Changes to a nanobody against methyltransferase-like protein 5

The target is methyltransferase-like protein 5 from Oligohymenophorea: MDNFDQGEKDKWILEQHLTPPNIAAQCLTQILDIEEDLETKIIGDFGCGTGMLTAGMIYIGARNVIGFEIDTKYAEISNNGLIEKFEDQSMFDIININLKQWNVKCKIFDIVVMNPPFGTKDEGIDSLFLEKAFQSCNGNVYSMHKSSTRKFLMKKAEQYKYEFILLKQIKFPLPKRFNKYHKKDIGYTDVDFILFKPKK

The starting nanobody, numbered sequentially like the target: EVQLAESGGGLVEPGGSLRLSCAASGRFDGILLMGWGRQAPGKQRELVATIDSNGEKNYVDSVKGRFTISRDNAKNTVYLQMNSLKPEDTAVYYCNAIVEFADGSKPFSWGQGTQVTVSS

Here is the predicted structure of the unmutated complex.
């Protein structure tokens, strides 16, 4: 099922559908409070969508952010938006690639940030993204997940020797257009903003 | 700082082959990743192939079975063997690397690029 016209319309409204700017700002403020020397770190944005977190990381001081997105049209929209927003295009790269097929066996990233799609069930694509982050990141992983998955994610973090730190629980607004990716939930859903910190 | 020196680009007929090489130089402790990206006119740069420090190779689907990435650790050099070339492979090919310096920084760097043209 290809709804390209609906997808483009949703993407132009996606600042409302993926991560609202005010919620992104709250999360980025917490990252800025925790991380030092962002300008020297290599940062991954896994499943970057339209690039909200990639842009946000650059805004708070990152200078080397790589966004990964499987959807070719989302990747193009993200890249074009970042080019329009930032003159120094060396600060970001948007890579159209399937993370399932990209196996990196060494720890490349200093930080990974992500907001996986809501509504992915059980061991779906969002859980795979978290595992890829644990396998490729030498430092902190920041991710948003539905609060209902908290206990599962705590066990997953323990398996990979990561500390689970709940930074903030957010009432995530689901506007009517954003809600078409959710099963009839209207209004708000509870979302955890989590720091996964590697155990030494 | 790291310098990436690409070579091997050129003009080739469809079905032909080219071998790209890229040498990394500078004062770094190691290379975590090397690889190749490409940018066709009017398009965004895409990754083509990578090889990490453990030897794990990755390719985008459009080149699987036709391109082979390899490295010579003694020379800090990565190679891209491109076989069965098609007109849609026409692009500037950029070497990339993630290196690690003694202070723990891991810059992601691109080379200046080498042109590959597959004539129709």
């Amino acid at each position: 099922m290809d709804n390209f016209d609906q997808g483009e319309k949703d993407k132009w409204i996606l600042e409302q559908h993926l991560t609202p700017p005010n919620i992104a700002a709250q999360c980025l403020t917490q990252i800025l409070d925790i991380e030092e020397d962002l300008e020297t770190k290599i940062i991954g944005d896994f499943g970057c969508g339209t690039g909200m977190l990639t842009a946000g990381m650059i805004y708070i001081g990152a200078r080397n952010v790589i966004g990964f997105e499987i959807d070719t049209k989302y990747a193009e929209i993200s890249n074009n938006g970042l080019i329009e927003k930032f003159e120094d295009q060396s600060m970001f790269d948007i890579i159209n690639i399937n993370l399932k097929q990209w196996n990196v066996k060494c720890k490349i990233f200093d930080i990974v940030v992500m907001n996986p799609p809501f509504g992915t069930k059980d061991e779906g694509i969002d859980s795979l993204f978290l595992e890829k982050a644990f396998q490729s990141c030498n430092g902190n992983v920041y991710s948003m997940h539905k609060s209902s998955t908290r206990k599962f994610l705590m066990k997953k973090a323990e398996q990979y020797k990561y500390e689970f730190i709940l930074l903030k629980q957010i009432k995530f607004p689901l506007p009517k257009r954003f809600n078409k990716y959710h099963k009839k939930d209207i209004g708000y859903t509870d979302v955890d903003f989590i720091l996964f910190k590697p155990k030494k | 700082e790291v310098q990436l020196a690409e070579s091997g680009g050129g003009l080739v007929e469809p079905g032909g082959s080219l071998r790209l090489s890229c040498a990394a130089s500078g004062r770094f402790d190691g290379i975590l990743l090397m690889g190749w990206g490409r940018q066709a006119p009017g398009k965004q740069r895409e990754l083509v192939a990578t090889i990490d420090s453990n030897g794990e190779k990755n390719y985008v689907d459009s080149v699987k079975g036709r391109f082979t990435i390899s490295r010579d650790n003694a020379k800090n050099t990565v190679y891209l063997q491109m076989n069965s070339l098609k007109p849609e492979d026409t692009a500037v090919y950029y070497c990339n690397a993630i290196v690690e310096f003694a202070d723990g920084s891991k810059p992601f760097s691109w080379g200046q690029g080498t042109q590959v043209t597959v004539s129709s």

All structures and binding outcomes here are computed predictions, and none has been measured.

With D52W applied to the nanobody's CDR2, binding is predicted to be reduced. The aspartate hydrogen-bonds to the backbone of target K105 and rests against target C106. Tryptophan is probably too bulky to fit that loop in the same way, and the mutant has no reliable placement on the target. The starting design remains the template, the best design so far, on which each mutant is built.

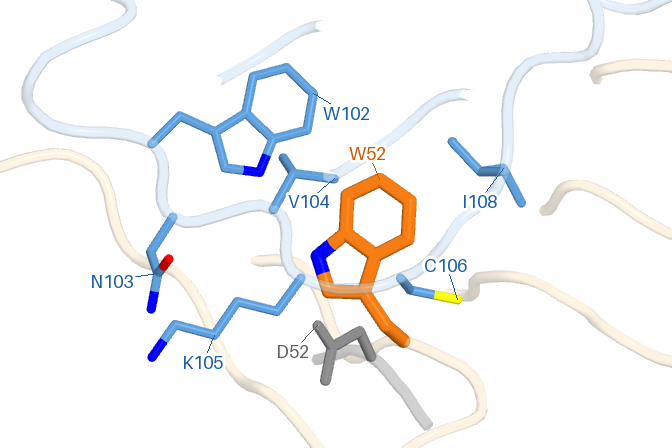
D52W beside target W102 to C106 and I108, with the old side chain gray, the new one orange and target residues blue. The close-ups each come from a single predicted structure, whose polar contacts are dashed; the discussion ignores those that don't recur across predictions.

I'd call D52A a loser for predicted binding. Again the complex is uncertain. Alanine can hardly crowd the loop, so bulk cannot be the whole story at this position. I infer that the aspartate's hydrogen bond to target K105 matters, and D52 stays.

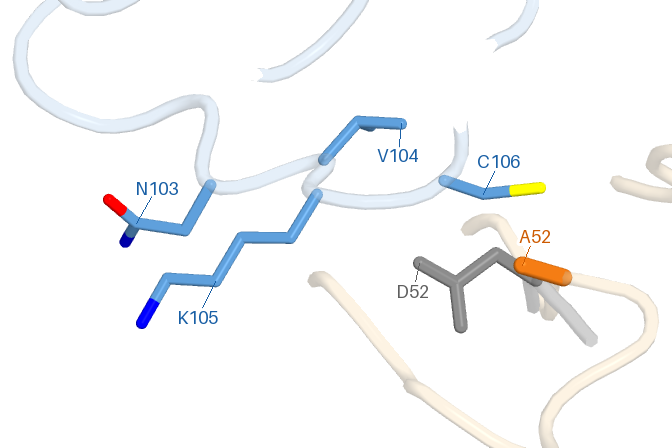
D52A beside target N103, V104, K105 and C106.

The modelled interaction between the target and the D52H variant suffers badly, with no dependable docking. Histidine can form hydrogen bonds, but its ring differs from aspartate in shape and charge. Together, these substitutions suggest that the target backbone here suits a compact carboxylate.

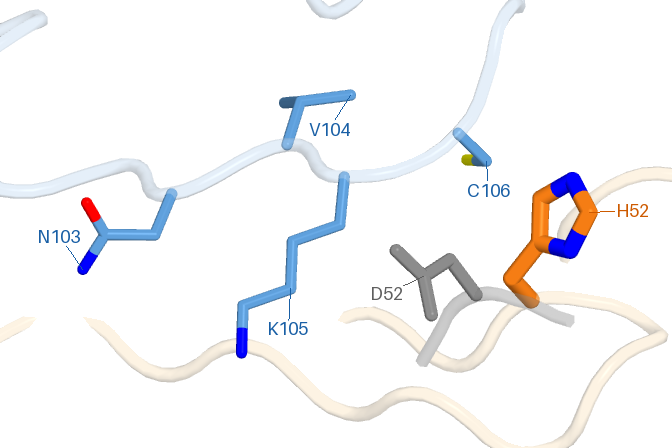
D52H near target residues N103 to C106.

With K106D applied in CDR3, expected binding falls sharply. The nanobody's lysine lies against target I42 and makes a salt bridge with target D110. Aspartate shortens the chain and reverses the charge, presumably turning attraction into repulsion. The mutant's position is too uncertain to read new contacts from, and the lysine is kept.

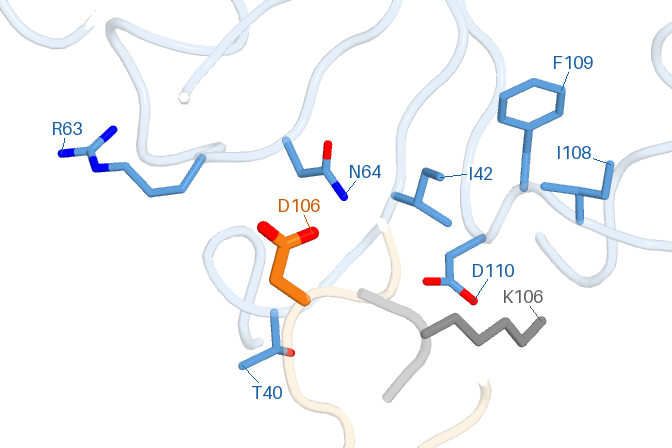
K106D, laid onto the template's pose, near target I42, I108 and D110.

I'd call N58I, in CDR2, a heavy loser for predicted binding. The asparagine touches target W102 and N103 and hydrogen-bonds to the latter's backbone. Isoleucine cannot make that bond, and its branched shape may offer little in return, though the complex is too poorly defined to tell.

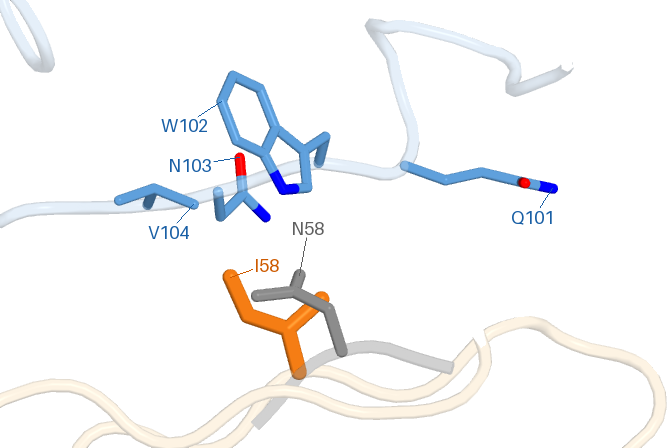
N58I beside target Q101, W102, N103 and V104.

The computed interaction with the N58Y variant benefits greatly. Tyrosine also gives up the bond to target N103, so that bond is evidently dispensable. It keeps contact with target W102 and reaches I97 and Q101. A long, flat ring probably covers this partly hydrophobic patch better than asparagine or isoleucine can. This mutant becomes the template.

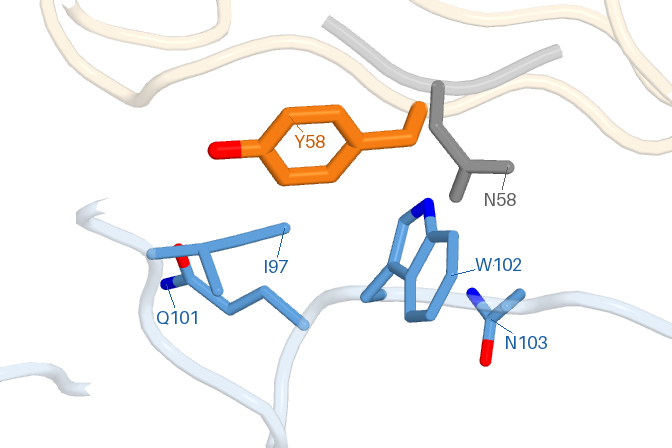
N58Y with target I97, Q101, W102 and N103.

With L32T applied in CDR1, predicted binding is reduced. Leucine sits against target C106 and I108, whereas the shorter, more polar threonine only grazes them. Lost hydrophobic contact is the likely cost, and L32 stays.

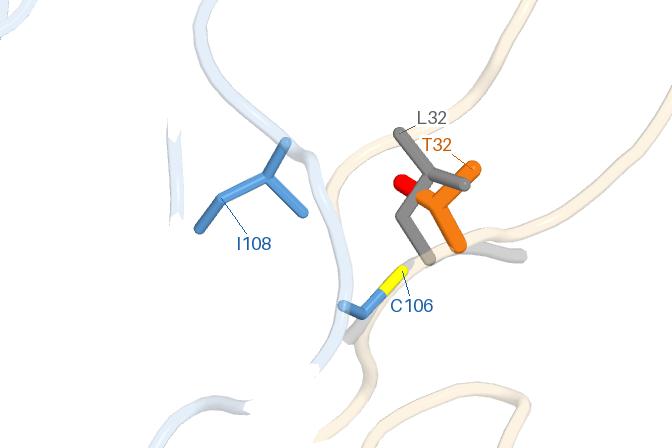
L32T next to target C106 and I108.

I'd call F108W, in CDR3, neutral for predicted binding. Phenylalanine contacts target I66, D93 and I95. Tryptophan keeps both isoleucines and adds target F68 and W102, but leaves D93, and the nanobody's W110 loses its hydrogen bond to that aspartate. Gains and losses may cancel, so the template is unchanged.

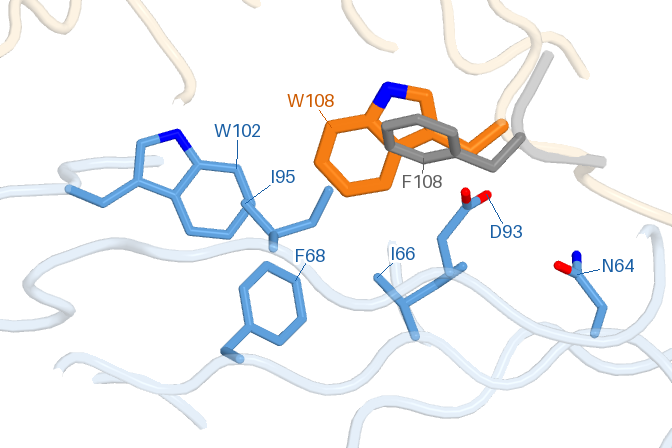
F108W among target I66, F68, D93, I95 and W102.

The modelled interaction with the K57Q variant is essentially unaffected. Both lysine and glutamine at this CDR2 position only brush target N103, so removing the charge probably has little to disturb. The change is not carried forward.

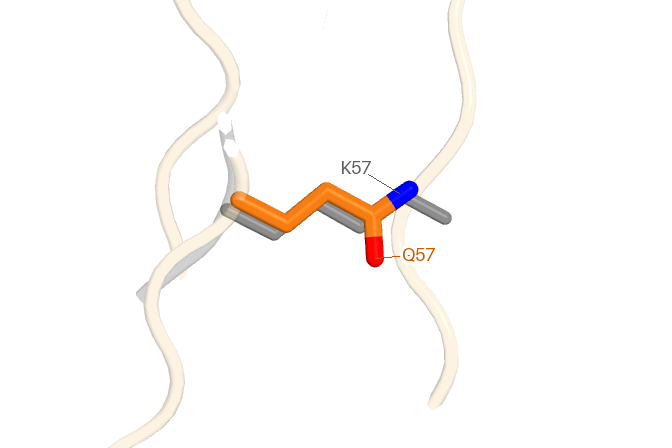
K57Q, with no target residue close enough to be drawn.

With L33G applied in CDR1, expected binding is greatly reduced. The leucine leans on target I108, while glycine makes no lasting contact. The nanobody's I98 also loses touch with target I42. I suspect L33 both fills hydrophobic space and helps position its neighbors, which glycine cannot do.

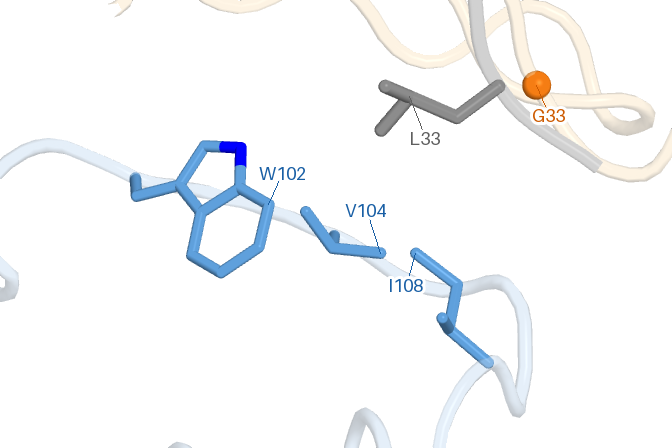
L33G near target W102, V104 and I108.

I'd call P107L, in CDR3, a winner for predicted binding. Both side chains merely skim target N64, so direct contact does not explain it. Elsewhere, nanobody L33 gains target V104 and nanobody K106 gains a hydrogen bond to the backbone of target K107, while nanobody L47 loses target I95. Removing proline's backbone constraint may let the loop settle better. The template now carries N58Y and P107L.

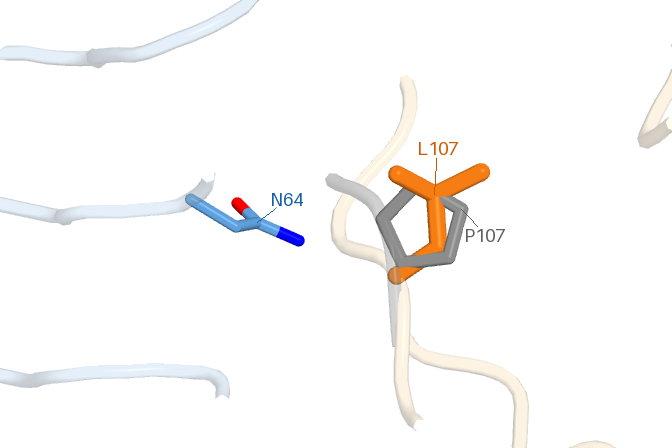
P107L beside target N64.

The computed interaction with the L33Y variant suffers. In this template the leucine contacts target V104, but tyrosine lies against target I108 instead, and nanobody I98 again loses target I42. With both glycine and tyrosine faring worse, the site seems to prefer a medium-sized aliphatic side chain, so L33 stays.

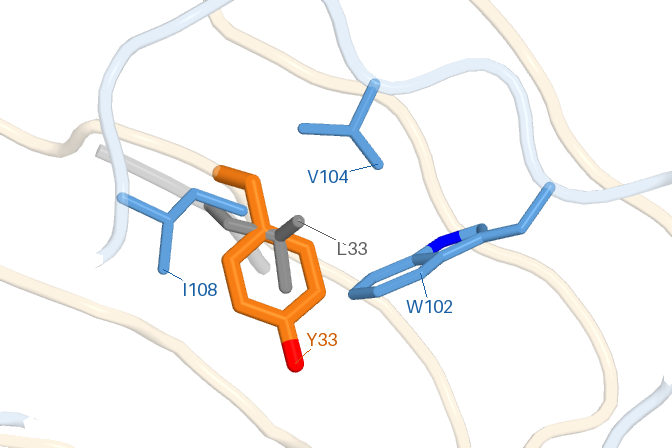
L33Y among target W102, V104 and I108.

With L107F applied, predicted binding is maintained. Phenylalanine has as little contact with target N64 as leucine does, and a new hydrogen bond from nanobody K106 to target N138 brings no clear advantage. This fits the idea that losing proline matters more than which hydrophobic residue replaces it. Leucine is retained.

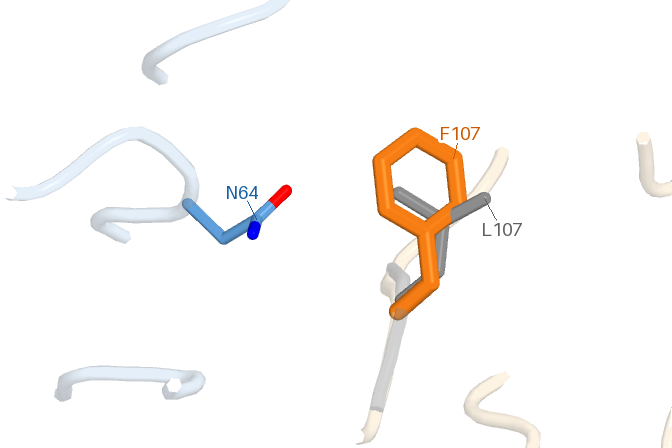
L107F beside target N64.

I'd call N54E, in CDR2, neutral for predicted binding. In this template the asparagine only skirts target K105 and C106. Glutamate comes up against K105, but no salt bridge appears despite the opposite charges. The extra contact seems to be worth little, and N54 stays.

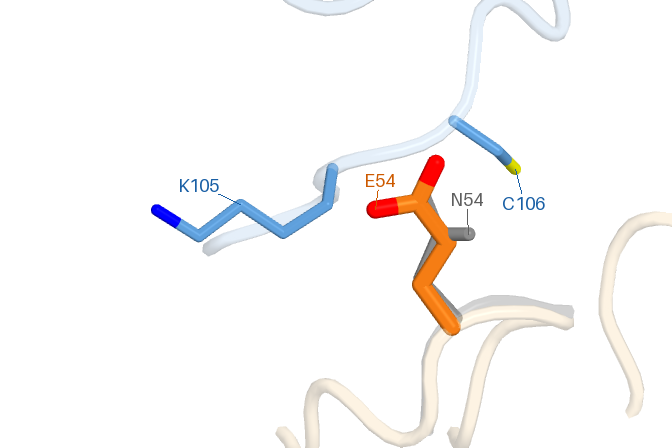
N54E near target K105 and C106.

The modelled interaction with the I98R variant suffers severely. This CDR3 isoleucine contacts target I42 and I108, while arginine keeps I108 and trades I42 for I66, putting a charge among hydrophobic side chains. Nanobody L47 exchanges target W102 for I95, and nanobody F108 picks up target I42. Nanobody L33 loses target V104, and nanobody K106 loses its bond to the target K107 backbone. The poorly accommodated charge probably drives this rearrangement, and I98 is kept.

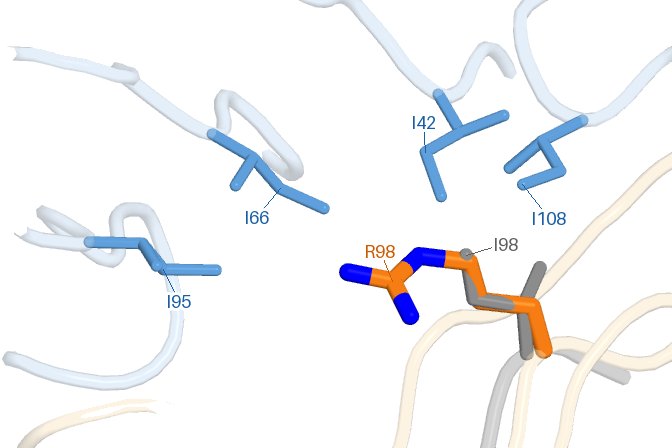
I98R among target I42, I66, I95 and I108.

With F108W applied to the template containing P107L, predicted binding is enhanced. Phenylalanine touches target I66, D93 and I95. Tryptophan keeps the isoleucines, adds target F68 and now hydrogen-bonds to D93, as its ring NH allows. Nanobody W110 keeps its own bond to D93, although nanobody I98 loses target I42. The earlier, neutral attempt differed only in having proline at 107, so I infer that the neighboring change lets the larger ring sit properly. This mutant becomes the template.

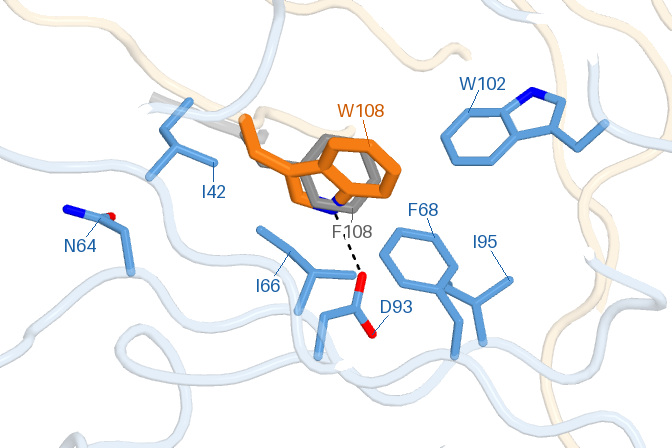
F108W with target I42, I66, F68, D93, I95 and W102.

The best design overall combines N58Y, P107L and F108W, has a confidently modelled interface and is predicted to bind far better than the start: EVQLAESGGGLVEPGGSLRLSCAASGRFDGILLMGWGRQAPGKQRELVATIDSNGEKYYVDSVKGRFTISRDNAKNTVYLQMNSLKPEDTAVYYCNAIVEFADGSKLWSWGQGTQVTVSS

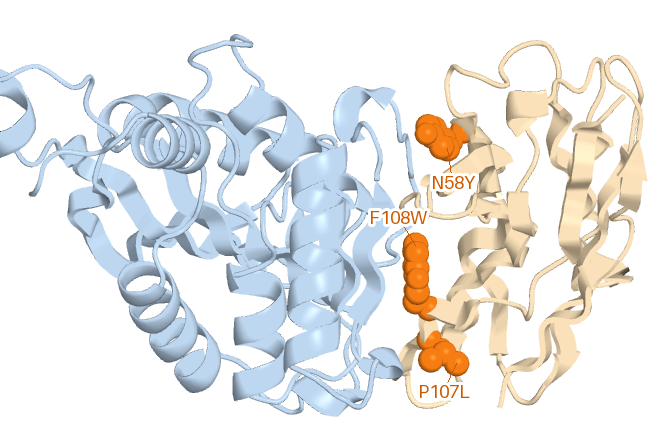
The whole final complex, with the target pale blue, the nanobody pale orange and side chains that differ from the start as orange spheres.

The predictions favor a binder that covers this target's hydrophobic surface with well-fitted side chains. That means tyrosine at nanobody position 58 against target I97, Q101 and W102, and tryptophan at 108 against target I66, F68 and I95, with leucine in place of proline at 107. Around target V104 and I108, they favor the nanobody's aliphatic L32, L33 and I98.

The favored polar anchors are nanobody D52 against the backbone of target K105 and C106, nanobody K106 paired with target D110, and both nanobody W108 and W110 bonded to target D93. The nanobody's framework residues Q44, R45, L47, T50 and D61 also meet the target in the final model, but their importance is untested. Nanobody positions 54 and 57 tolerate the changes tried without gain.

The predictions argue against replacing the binder's D52, putting an acid at 106 or isoleucine at 58, shrinking either CDR1 leucine, enlarging L33 to tyrosine, or introducing a positive charge at 98.